The target was a bacterial DUF5615 domain-containing protein.

Target sequence: MPRLFALDHNFPKPIVDVLGKFQTDAELVRISDIDARMPDLDDWEVLLALHQHERDFDGLITQDGSMLNLERELSVLVQTKLTLVVALKSGDSPVKATGLLFAYLAGICNRTDPSTPQVWRLNAAERSGDPTWDYLTRLASKRNSSAQEIYTRSRLTKAELARNPLGDE

Starting minibinder: NKERIKELKDFRKIYNEAVAEEREAIEEEIEDEEDAEEELEELDEIQRLFESQMDKLLAKEEEEEEEEEEDSD

None of these binders was made or assayed; their structures and binding effects are all predictions.

The first mutant was E22R+E39D+L49T. In the starting baseline, binder E22 hydrogen-bonded to target S93, E39 formed a salt bridge with target K96, and L49 lay against target Y104. The mutant ranked far lower. R22 lost the hydrogen bond, while D39 kept the bridge but sat near target D92, and T49 still met Y104. The lost bond and repulsion between the aspartates may have contributed.

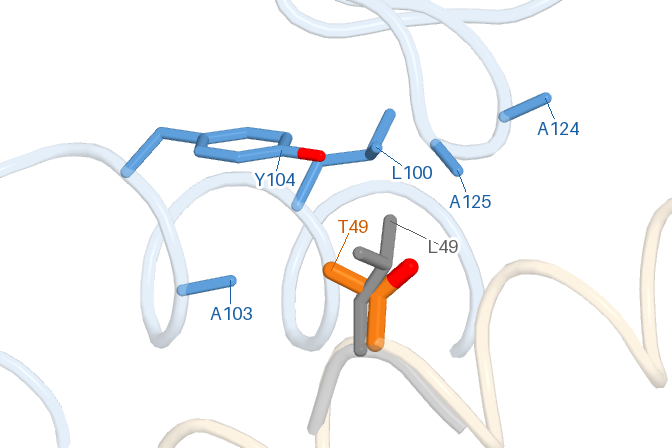
L49T beside target L100, A103 and Y104, with the old side chain gray, the new one orange and target residues blue. Dashes in these pictures mark polar contacts in a single prediction; the description keeps to bonds found in a majority of the models.

E22A+L43P+L57V changed binder residues that touched target S93, K96 and F102, respectively. Predicted affinity was much lower, and no reliable binding arrangement emerged. Proline may have disrupted the second helix, although its effect was not isolated.

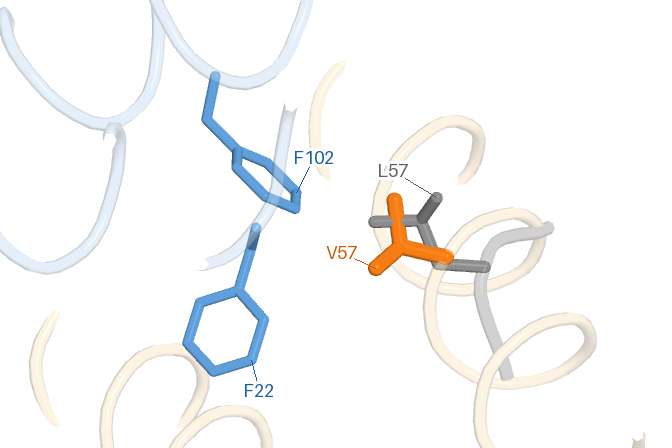
L57V with target F22 and F102.

Next came L8Y+Y15Q. Binder L8 rested on target F22, while Y15 covered target V95, T98 and G99 and hydrogen-bonded to the V95 backbone. The modelled interaction got much weaker. Q15 preserved the bond but not the packing, and Y8 only grazed F22, suggesting that the hydrogen bond could not compensate for lost nonpolar contact.

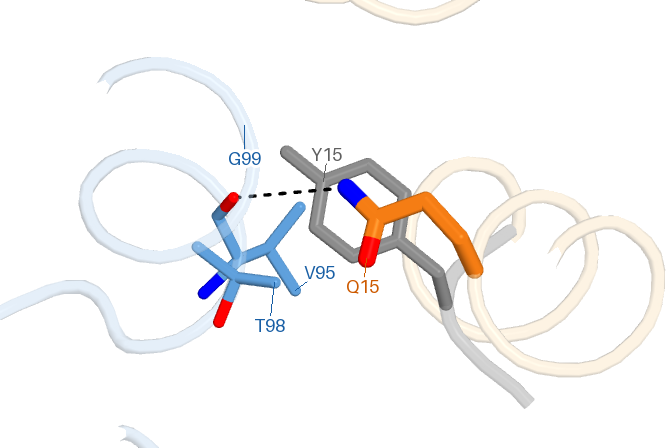
Y15Q with target V95, T98 and G99.

In I46L+F50T, the original isoleucine sat against target K96, G99, L100 and A124, and the phenylalanine against target F102. This mutant scored far below the baseline. L46 lost A124, while T50 touched G99 and F102. Altered branching at 46 or removal of the ring at 50 probably loosened the fit.

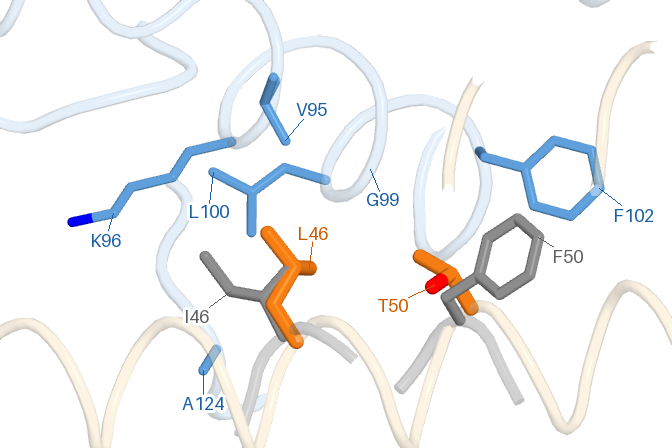
I46L+F50T among target K96, G99, L100, F102 and A124.

L43K+Q53E+M54I replaced a leucine lying on target K96, a glutamine on target F102 and A103, and a methionine also on F102. It was predicted to bind far worse and could not be placed confidently. Repulsion between binder K43 and target K96 was one possible cause.

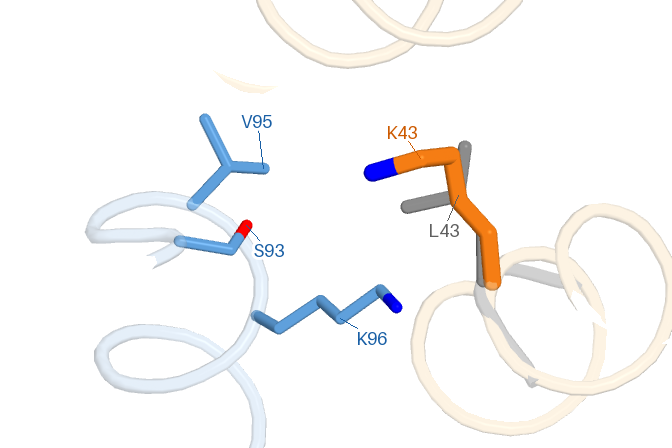
L43K near target S93, V95 and K96.

E45Y+I46W put aromatic rings at neighboring binder positions that both touched target A124, with I46 also meeting K96, G99 and L100. The ranking fell sharply. No dependable complex was modelled, perhaps because tryptophan was too bulky for the close approach to target G99.

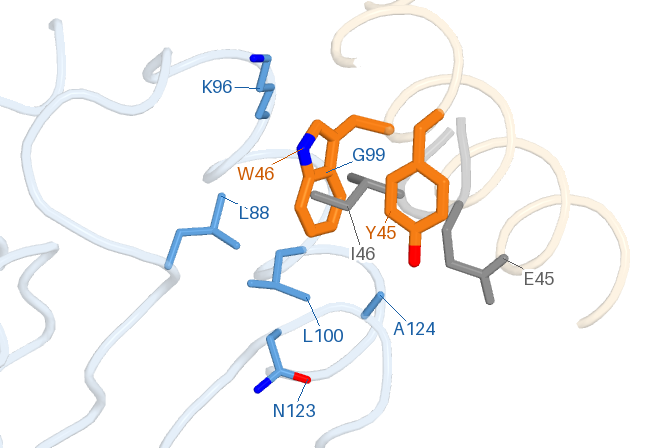
E45Y+I46W with target K96, G99, L100 and A124.

Y15P+E22D+E42N altered the tyrosine covering target V95, T98 and G99, along with the glutamates paired with target S93 and K96. Predicted affinity dropped far below the baseline. The binder's placement became uncertain; proline in the first helix, loss of the ring and loss of a charge facing K96 could each have mattered.

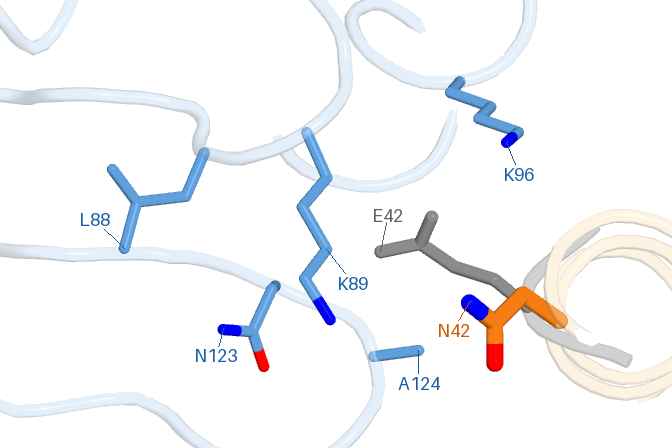
E42N, laid onto the baseline's pose, with target K89, K96 and N123.

L8F+E22S revisited the binder's contacts with target F22 and S93. The mutant ranked about level with the baseline and was not kept. F8 still lay on F22, and S22 had no stable partner, while binder E7 and L49 gained packing against target K21 and A124. The bond to S93 appeared dispensable in this setting.

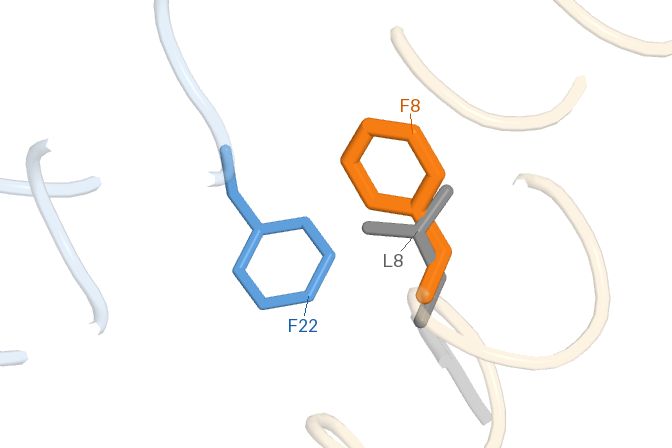
L8F beside target F22.

The substitutions L8H+E45Q+M54L affected residues touching target F22, A124 and F102, respectively. Predicted binding was essentially unchanged, so the baseline stayed. Each replacement kept its partner, and binder L49 also reached A124, suggesting some latitude at these positions.

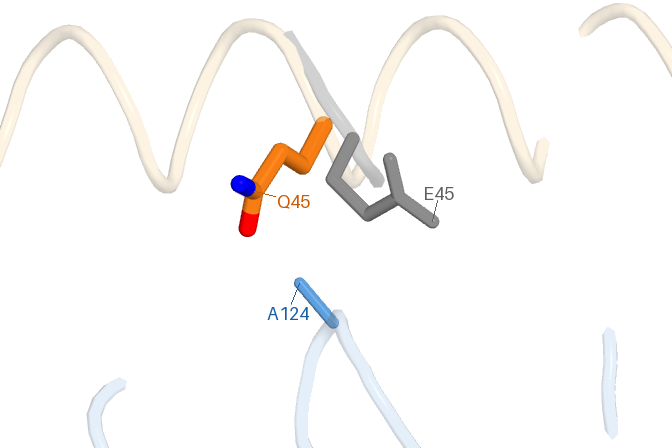
E45Q beside target A124.

R4E+E39D reversed the charge of an arginine hydrogen-bonded to the target K21 backbone and shortened a glutamate paired with target K96. It scored about the same and was set aside. E4 merely brushed target F22, but D39 retained the salt bridge. The arginine's bond seemed to contribute little.

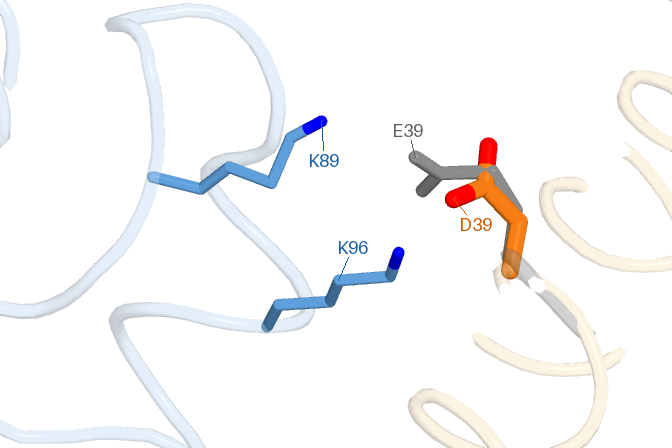
E39D with target K89 and K96.

I46L+L57I exchanged isomers at the position facing target K96, G99, L100 and A124 and at another facing target F102. The modelled interaction became far weaker, with no convincing binding arrangement. Both mutants carrying I46L had now fared poorly, hinting that isoleucine's shape mattered, though neither tested it alone.

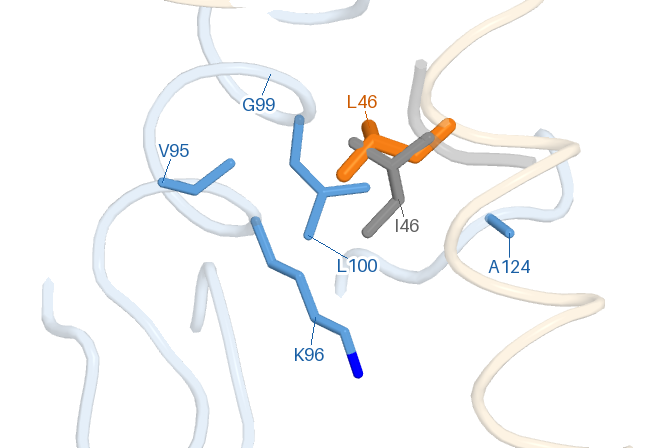
I46L among target K96, G99, L100 and A124.

In Q47K+L57V+E65H, only binder L57 had a consistent target partner, F102. Predicted affinity held roughly steady, and the baseline was retained. V57 scarcely reached F102, K47 and H65 made no lasting contact, and binder V19 picked up target V95. Leucine's contact at 57 may have been modest, or its loss offset.

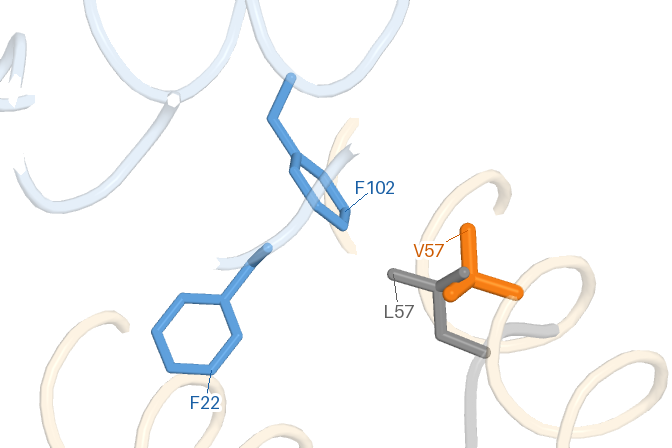
L57V near target F22 and F102.

E45I+Q53W replaced the glutamate on target A124 and the glutamine on target F102 and A103. This pair ranked much lower. I45 kept A124, and W53 packed against F102 and hydrogen-bonded to its backbone, but no longer met A103. Binder M54 and L57 both lost F102, so the large ring probably displaced its neighbors.

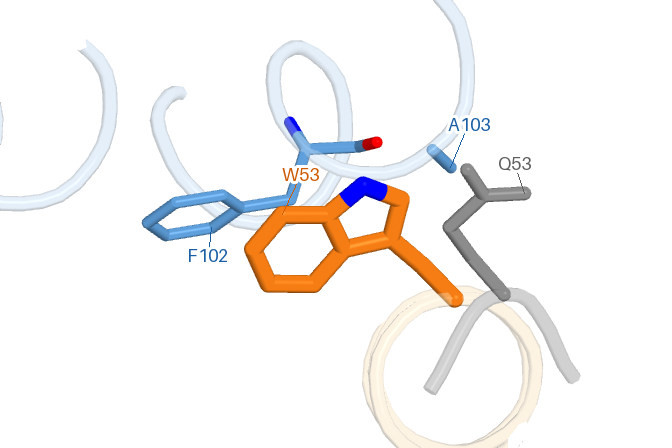
Q53W with target F102 and A103.

F11W+L57F enlarged two hydrophobic residues: binder F11 touched target V18, F22 and F102, while L57 touched only F102. The mutant was predicted to bind better and became the baseline. W11 contacted target P14, I15, V18, T98 and F102, and F57 spanned target L19, F22, Q23 and F102. Binder E7 and E61 also gained packing on target K21 and F22. Together, the larger rings likely covered the mostly nonpolar surface between the target helices more fully.

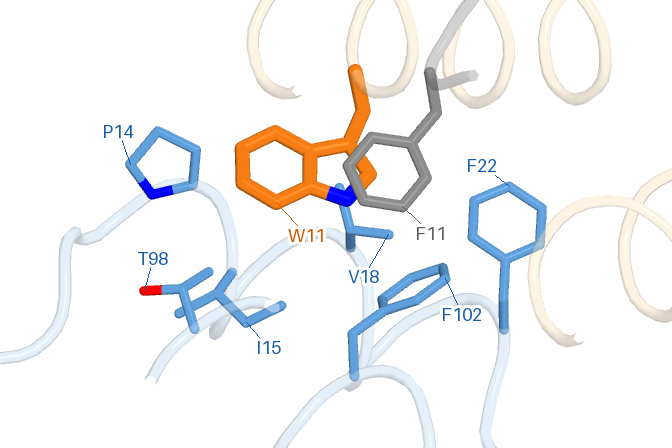
F11W among target P14, I15, V18, F22, T98 and F102.

On that background, L43V+Q53R changed the leucine against target K96 and the glutamine against target F102 and A103. It scored far below the new baseline. Both replacements kept their partners, but binder W11 lost target P14 and I15 while gaining F22. Binder E7 lost its packing on target K21, and V19 gained target V95. These distant changes suggested that the binder had shifted into a poorer fit.

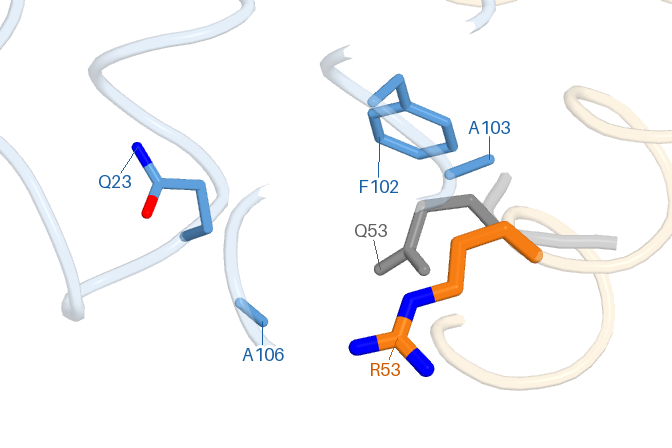
Q53R with target Q23, F102, A103 and A106.

Q47K+L49A+S52A was also built on F11W+L57F. Binder L49 touched target Y104, whereas Q47 and S52 had no persistent target contact. Predicted affinity was higher, and the substitutions were kept. A49 still met Y104, and the other two remained unengaged, so their contacts did not explain the gain. Alanine's preference for helices may have helped.

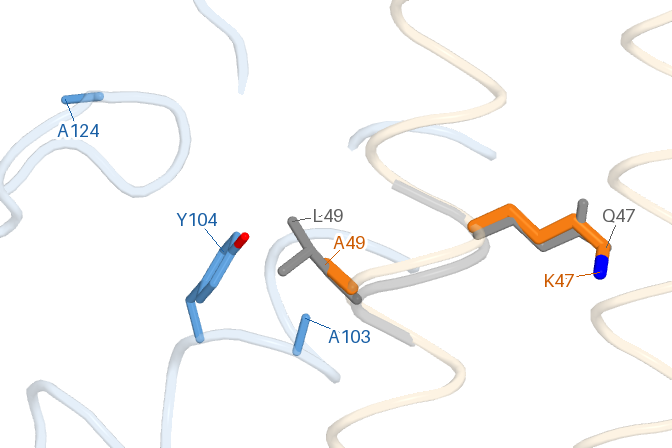
Q47K+L49A with target A103, Y104 and A124.

The best design carried F11W+Q47K+L49A+S52A+L57F. It ranked far higher than the start, with a confidently predicted interface.

Final sequence: NKERIKELKDWRKIYNEAVAEEREAIEEEIEDEEDAEEELEELDEIKRAFEAQMDKFLAKEEEEEEEEEEDSD

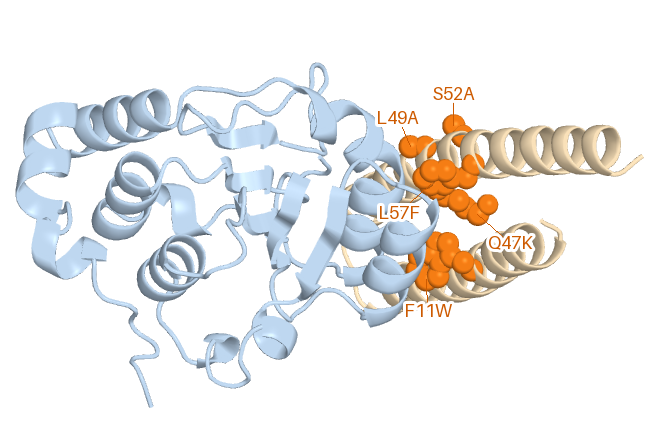
The whole final complex, with the target pale blue, the binder pale orange and side chains that differ from the start as orange spheres.

Overall, the predictions favored two intact helices presenting a broad hydrophobic face. Large aromatics at binder 11 and 57, tested as a pair, linked the target's P14–Q23 stretch to F102. Binder Y15 and I46 covered the surface around target G99, while F50, Q53 and M54 surrounded target F102. Acidic residues at binder 39 and 42 complemented target K96, with L43 alongside. Binder position 8 tolerated phenylalanine or histidine, and alanines at 49 and 52 were favored in combination with K47.

The predictions argued against helical prolines, replacing binder Y15, L43, I46 or F50 with the residues tried, and placing tryptophan or a charge at 53, although each warning came from combined substitutions. They favored added bulk where it reached more nonpolar target surface without displacing neighboring contacts.